# Fitting a minibinder to a DUF6968 protein

Let me begin with a tryptophan. It sat among prolines in a loop near the end of our target, a DUF6968 domain-containing protein from Sphingomonadaceae, and offered a broad aromatic face to an 88-residue helical minibinder. All structures were computed, and each effect came from comparing predicted interfaces, with nothing measured.

The target: MAGTGALPFVERVFEFDGGTLPVRFHTPVLQPGGEFRCYYCIEWPHGAKWKHACGLDGLQALILAMRSVHTLLIAHDLYSAGLLTWCDSADLDLPPAWPPYEPPSSD

The starting binder: SWQEALKLYVEDKISNPNRLLTISRNPLLLRIRVAHFLFTQVVLQFGPEGRGKGVTDEEFDAEVEKIEAEVDRITAEIMAVAEPLIRQ

Computed backbone of the complex, before any changes:
Amino acid sequence: MAGTGALPFVERVFEFDGGTLPVRFHTPVLQPGGEFRCYYCIEWPHGAKWKHACGLDGLQALILAMRSVHTLLIAHDLYSAGLLTWCDSADLDLPPAWPPYEPPSSD
Amino acid sequence: SWQEALKLYVEDKISNPNRLLTISRNPLLLRIRVAHFLFTQVVLQFGPEGRGKGVTDEEFDAEVEKIEAEVDRITAEIMAVAEPLIRQ
């Protein structure tokens, strides 16, 4: 199984400080150690920043990448100032930032 | 601080034997979840690069590097608590 995924496959453009903040996610790729990585880019006005999230499969890597983006955005000073939105709303419509999901147990 | 949050995270994981056993049966999954948790805590403490809580990009990157060292240590700590339960 070859990973090819340097290509972006989805994006969301947020409203940011009177302009835009593009965030792009790339196709998750299998790494030699057996984990998947989902690279993503946040195009901050001061410079684009690349990061990745890891998962047991591509779906987990993608979900964790989206959760990481959610955390990064809500942690920004301009988010609390009401200047980082999507569709003019503070609800960024991303998977929950924190805490991570824990599956139900026989607790 | 992320160090304080980490202590609570570890205590939560080791306090429920059924949950601890479930997590510990897949060390790679545990490692992935610990890494994500720690990254989240650093972001909440320091903010994103360049616009966070007064830290520079270099200071943020240094904290992320500390996380990578801690992921291995914490994964091993949780696995050590789980080992007797897995044998039961």

That tryptophan was target W98, and the binder's second helix met it with F37 and T40. The same helix laid L28 and L29 against target L56, and H36, F39, V43 and L44 along a target helix bearing L64, S68, T71 and L72. Each mutant was compared with the best design so far, the incumbent.

## 1. I23→V and L29→M

This mutant came out level with the incumbent in the prediction and was set aside. In the second helix, M29 kept leucine's contact with target L56 and also reached Q60, while V23 gave up a glancing touch on target E102. The methionine's extra reach brought no evident gain.

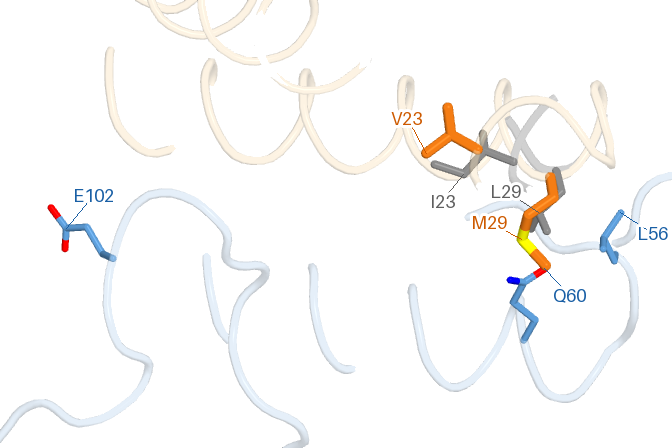
L29→M and I23→V near target L56, Q60 and E102, with old side chains gray, new ones orange and target residues blue. The close-ups each come from a single predicted structure, whose polar contacts are dashed; the discussion ignores those that don't recur across predictions.

## 2. I23→V and F39→Y

Predicted affinity was essentially unchanged, so the incumbent stayed. Midway along the second helix, F39 had rested against target K51, S68 and L72. Tyrosine, with its added hydroxyl, instead made a hydrogen bond to K51, and binder E49 picked up target K49. Packing and polar contacts may have traded about evenly.

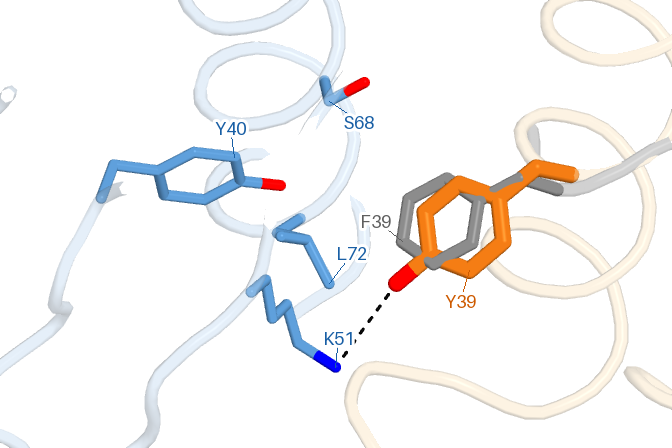
F39→Y beside target K51, S68 and L72.

## 3. K13→R and E49→S

The prediction called this a draw, and neither mutation was kept. In the first helix, K13 had formed a salt bridge with target E102, whereas arginine only brushed Y101. Binder position 49 stayed at the fringe, near target H46. I would infer that the salt bridge contributed little.

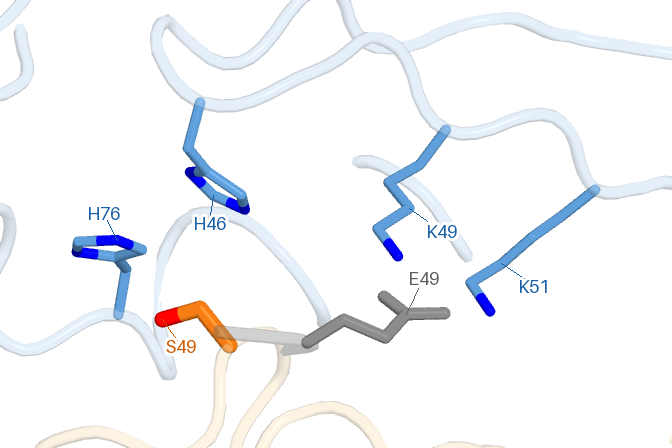
E49→S near target H46, K49, K51 and H76.

## 4. I32→L and V43→Y

This mutant came out far behind in the prediction. In the second helix, I32 had covered target C54, G55 and L56, and V43 had nestled against T71 and L72. The mutant could not be placed reliably, leaving no new contacts to interpret. A tyrosine may have been too bulky for valine's space, but the altered branching at 32 could also have mattered.

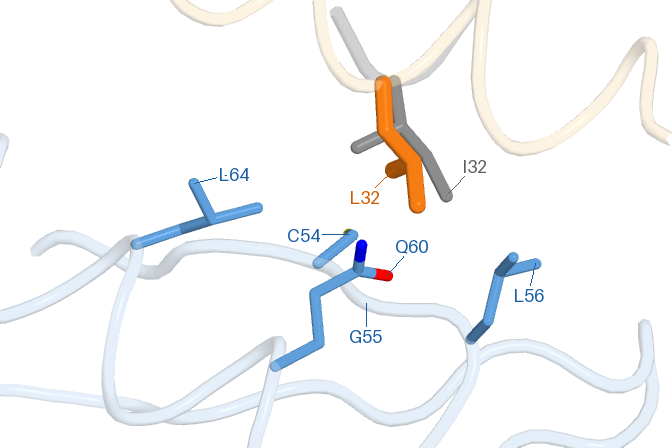
I32→L beside target C54, G55 and L56.

## 5. I32→V and F37→H

Together these mutations were expected to reduce affinity. The shorter V32 still reached target C54 and G55 but lost L56. The more polar H37 let go of target W98, while binder L44 moved from T71 to that tryptophan. Thinner hydrophobic coverage was a plausible cause, though neither mutation was tested alone.

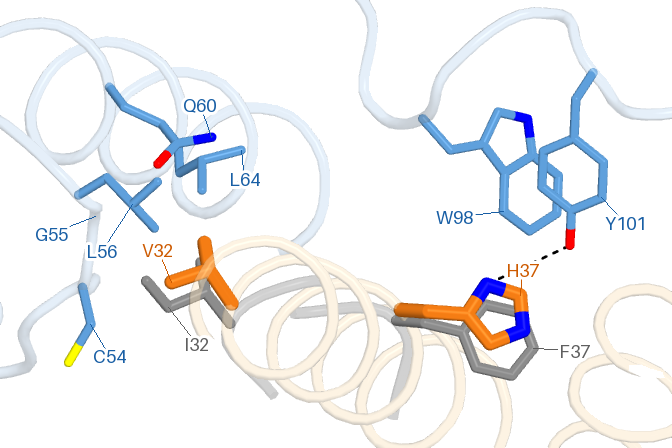
I32→V and F37→H, with target C54, G55, L56 and W98.

## 6. R25→E, L29→N, P48→E and R73→K

These four came out far ahead in the prediction, and the mutant became the incumbent. N29 preserved the contact with target L56 and used its amide to hydrogen-bond with Q60. At the end of the second helix, E48 abandoned proline's contacts with target A75 and H76. Binder positions 25 and 73 had no lasting contact before or after.

The binder also shifted, bringing its F39 to target T71, its L44 to I74 and its R51 to S80. The new hydrogen bond or the new seating could have helped, and I cannot credit any one mutation.

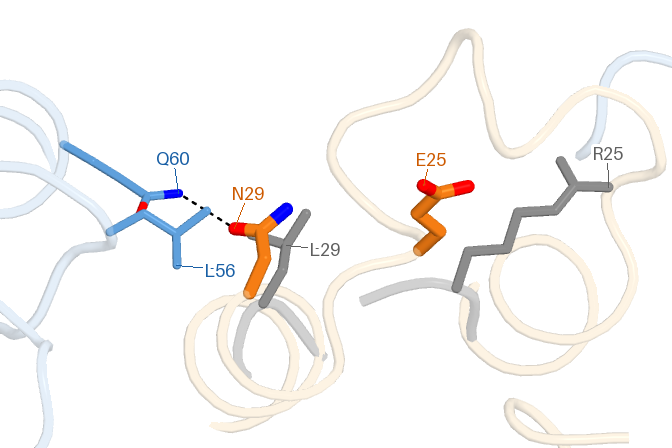
L29→N and R25→E, with target L56 and Q60.

## 7. S24→P and T40→E

A large loss of affinity was predicted for this pair, and it was dropped. E40 retained threonine's contact with target W98, added a hydrogen bond to its backbone and reached T71. Yet the binder moved, and the contacts just gained by its F39, L44 and R51 disappeared. P24 stayed clear of the target, but proline restricts the backbone and might have disturbed the start of the second helix.

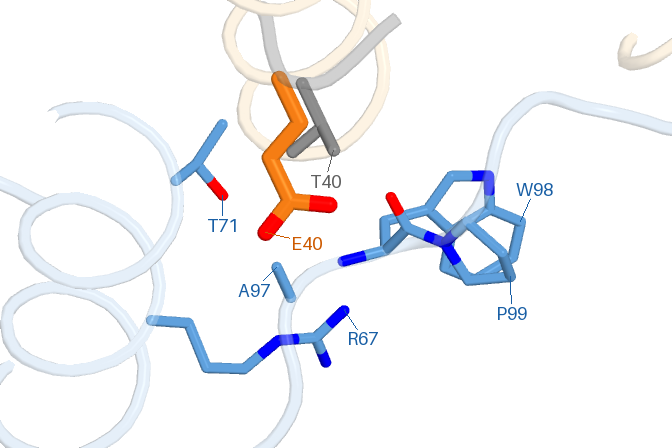
T40→E among target R67, T71, A97 and W98.

## 8. D12→M and F60→H

Here the mutant came out behind in the prediction. Position 12, in the first helix, held no steady contact either way. From the third helix, F60 had leaned on target A75 and H76, whereas histidine merely grazed them and L72. That patch probably suited the larger, more hydrophobic ring.

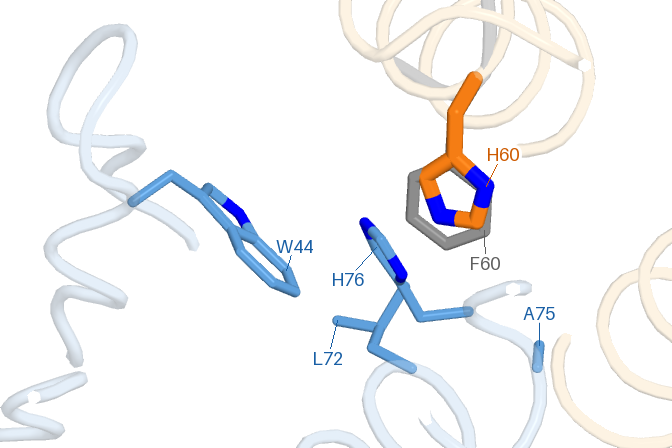
F60→H facing target W44, L72, A75 and H76.

## 9. L8→F, L28→R, F37→M and R51→L

The prediction put this mutant far behind. R28 kept target L56 and exchanged a contact with E35 for a hydrogen bond to the G33 backbone. M37 still met target W98, and binder position 8 remained out of contact.

In the binder's loop, R51 had hydrogen-bonded to target S80 and the I74 backbone, which a leucine side chain cannot do. The binder shifted, losing packing against target C54, T71 and I74 despite gaining a salt bridge to K49. The missing arginine was one suspect among four.

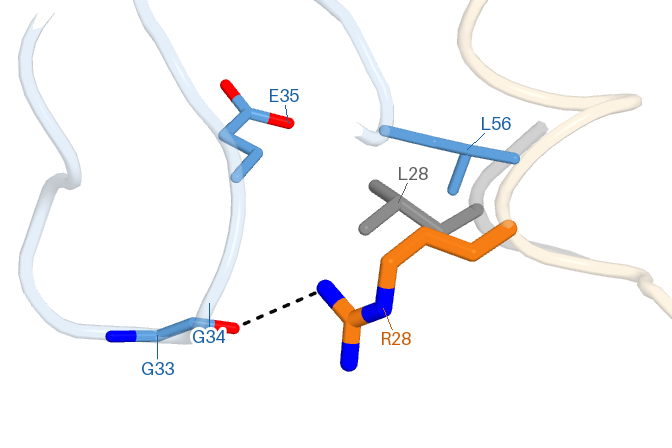
L28→R near target G33, E35 and L56.

## 10. H36→Q and T40→E

This pair was expected to enhance affinity, and it took over as incumbent. H36 had lain against target L64 and R67. Glutamine kept the L64 contact and hydrogen-bonded to both its backbone and S68. One helical turn along, E40 formed a salt bridge with target R67, lay against T71, A97 and W98, and bonded to the W98 backbone. Binder Q41 also engaged that loop.

Notice that T40→E had fared very differently in mutant 7, on the same incumbent. Perhaps the proline had done the damage there, or perhaps replacing H36 freed R67 for the glutamate.

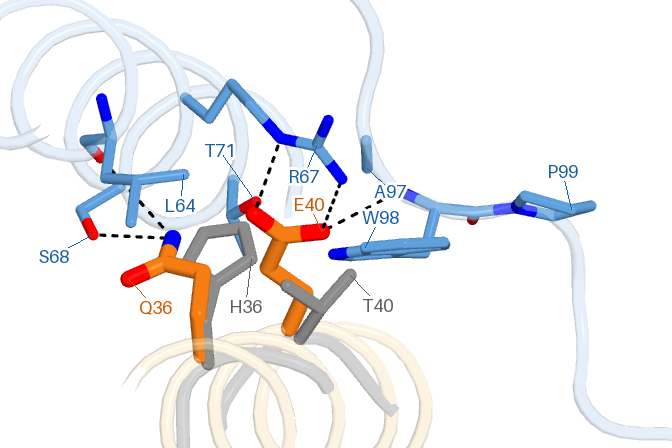
T40→E and H36→Q beside target L64, R67, S68, T71 and W98.

## 11. P27→I and L28→I

The prediction placed this mutant ahead, and both mutations were carried forward. Early in the second helix, I27 was as detached from the target as proline had been, while I28 kept target L56 but lost E35. Binder F60 gained target W44, although binder I32 lost L56 and the first helix lost Y101 and P104. These contacts did not explain the gain well. Removing proline might have changed how the helix settled.

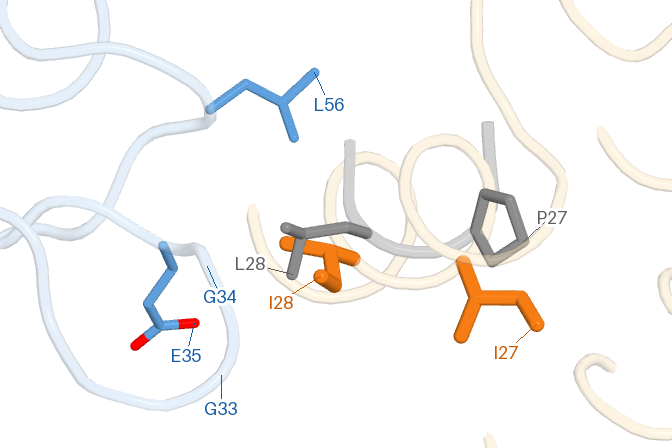
L28→I and P27→I near target G33, E35 and L56.

## 12. F39→Y and E65→Y

This combination was expected to reduce affinity sharply. F39 had sat against target S68 and L72, but tyrosine only skimmed them and K51. In the third helix, Y65 lost a faint contact with target K49. Binder R31 also lost its salt bridge to target E35, and binder R33 approached the like-charged R67. Since F39→Y had been tolerated in mutant 2, the cause could have been Y65 or the changed surroundings.

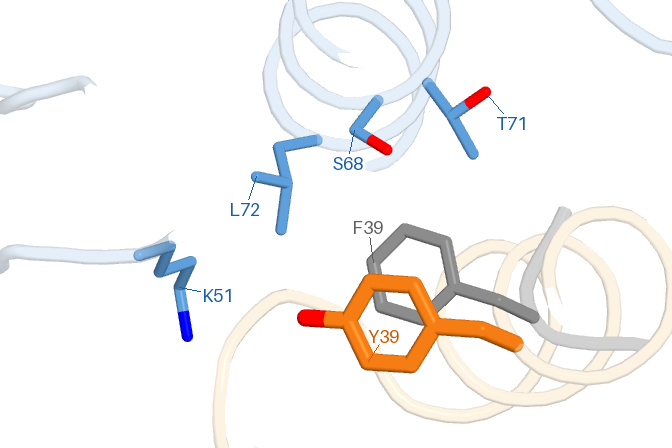
F39→Y beside target K51, S68, T71 and L72.

## 13. V43→K and G47→V

The incumbent stayed, as this mutant fell far behind in the prediction. K43 retained target T71 but lost L72, while V47 made firmer contact with A75 than glycine had. Farther back along the helix, the salt bridges to target E35 and R67 vanished, as did the hydrogen bond to the L64 backbone. As in mutant 4, a larger residue at 43 may have fitted poorly, though added bulk at 47 could also have pried the helix away.

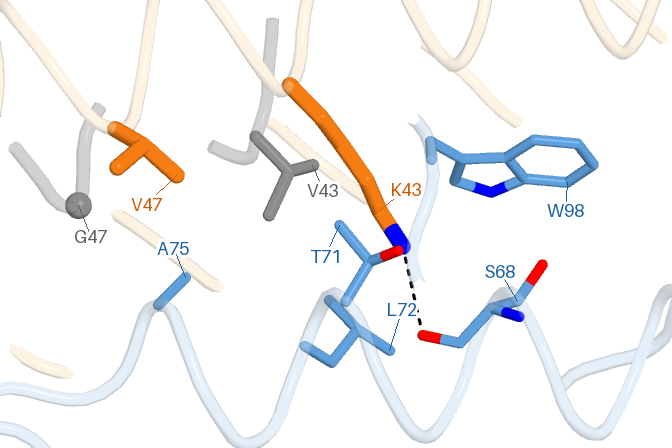
V43→K and G47→V near target T71, L72 and A75.

## 14. E40→Q and Q41→V

Little change in affinity was expected, and the pair was not adopted. Q40 traded the salt bridge for hydrogen bonds to target R67, T71 and the backbone of P96 and A97. Binder Q41 had by then lost its hold on that loop, and valine in its place reached target P99. With those compensations, a negative charge at 40 appeared dispensable.

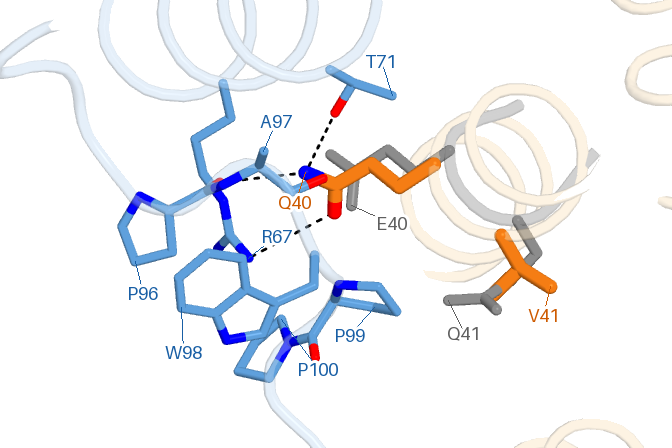
E40→Q and Q41→V beside target R67, T71 and the loop from P96 to P100.

## 15. L21→V and F60→W

These mutations were predicted to reduce affinity greatly. From a binder loop, L21 had touched target L56, while F60 had fitted among target W44, L72, A75 and H76. No dependable binding arrangement emerged for the mutant. Tryptophan may have overfilled the space, or the shorter valine may have failed to reach L56.

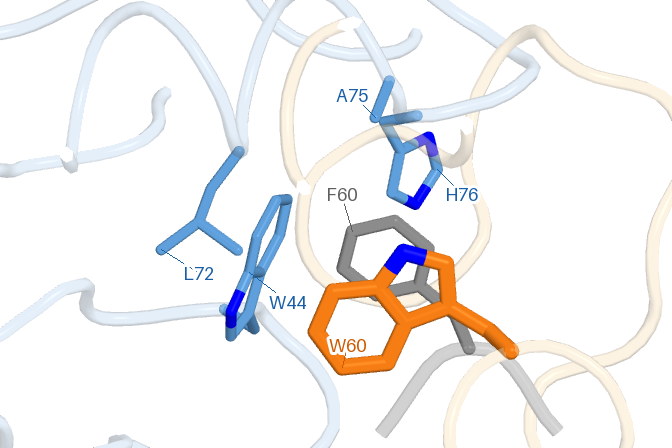
F60→W, laid onto the earlier design's pose, among target W44, L72, A75 and H76.

## 16. Q36→L, E40→D, R51→K and D57→E

This mutant came out well behind in the prediction, by a large margin. L36 touched target L64 and W98 but could not make glutamine's side-chain hydrogen bonds. The shorter D40 bonded to target T71 and the W98 backbone but lost R67, while K51 kept target S80. In the third helix, D57 had hydrogen-bonded to target H46 and H76, whereas glutamate simply lay against F16, P45 and H46. The combined loss of polar pairings was a likely explanation.

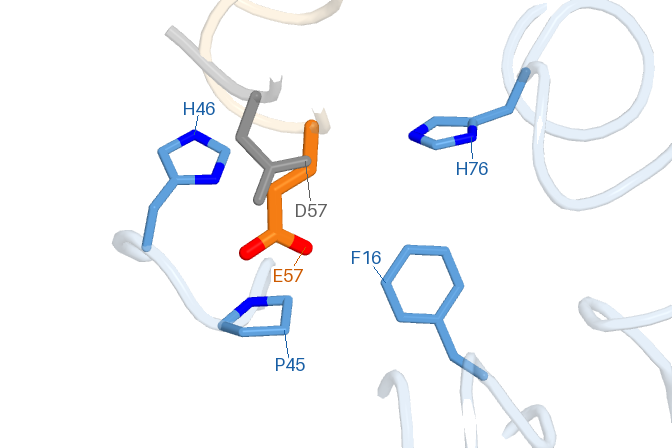
D57→E near target F16, P45, H46 and H76.

## What the target wanted

The best design was mutant 11, which carried R25→E, P27→I, L28→I, L29→N, H36→Q, T40→E, P48→E and R73→K. It came out far ahead of the start, with a confidently predicted interface.

Its sequence: SWQEALKLYVEDKISNPNRLLTISENIINLRIRVAQFLFEQVVLQFGEEGRGKGVTDEEFDAEVEKIEAEVDKITAEIMAVAEPLIRQ

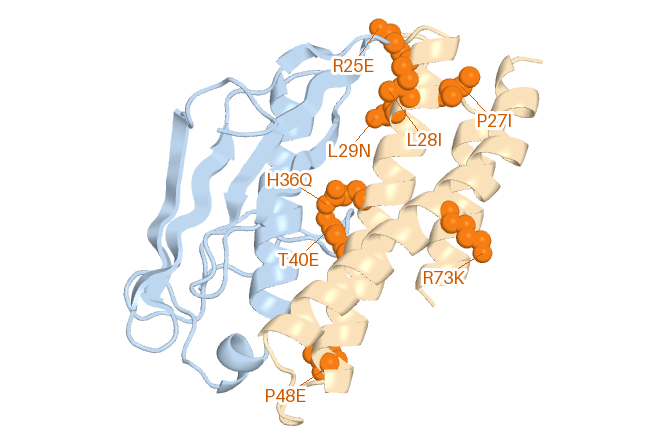
The final complex, with the target pale blue, the binder pale orange and side chains that differ from the start as orange spheres.

So what would I take away, given that the mutations always travelled in groups? The predictions favored closely fitted hydrophobic side chains: binder L21 and I28 on target L56, I32 on C54 and G55, F39 and V43 at L72, L44 at T71 and I74, and F60 among W44, L72, A75 and H76.

Between these, they favored polar groups of suitable reach: binder N29 for target Q60, Q36 for S68 and the L64 backbone, and glutamate or glutamine at 40 for R67 and the W98 loop. At the edges, the best design set binder R31 against target E35, R51 against S80, D57 against H46 and H76, and D61 and E68 against K49 and K51.

They argued, more tentatively, for avoiding larger residues at binder position 43, a different ring at 60, proline at 24, and the loss of hydrogen-bonding side chains at 36 and 51.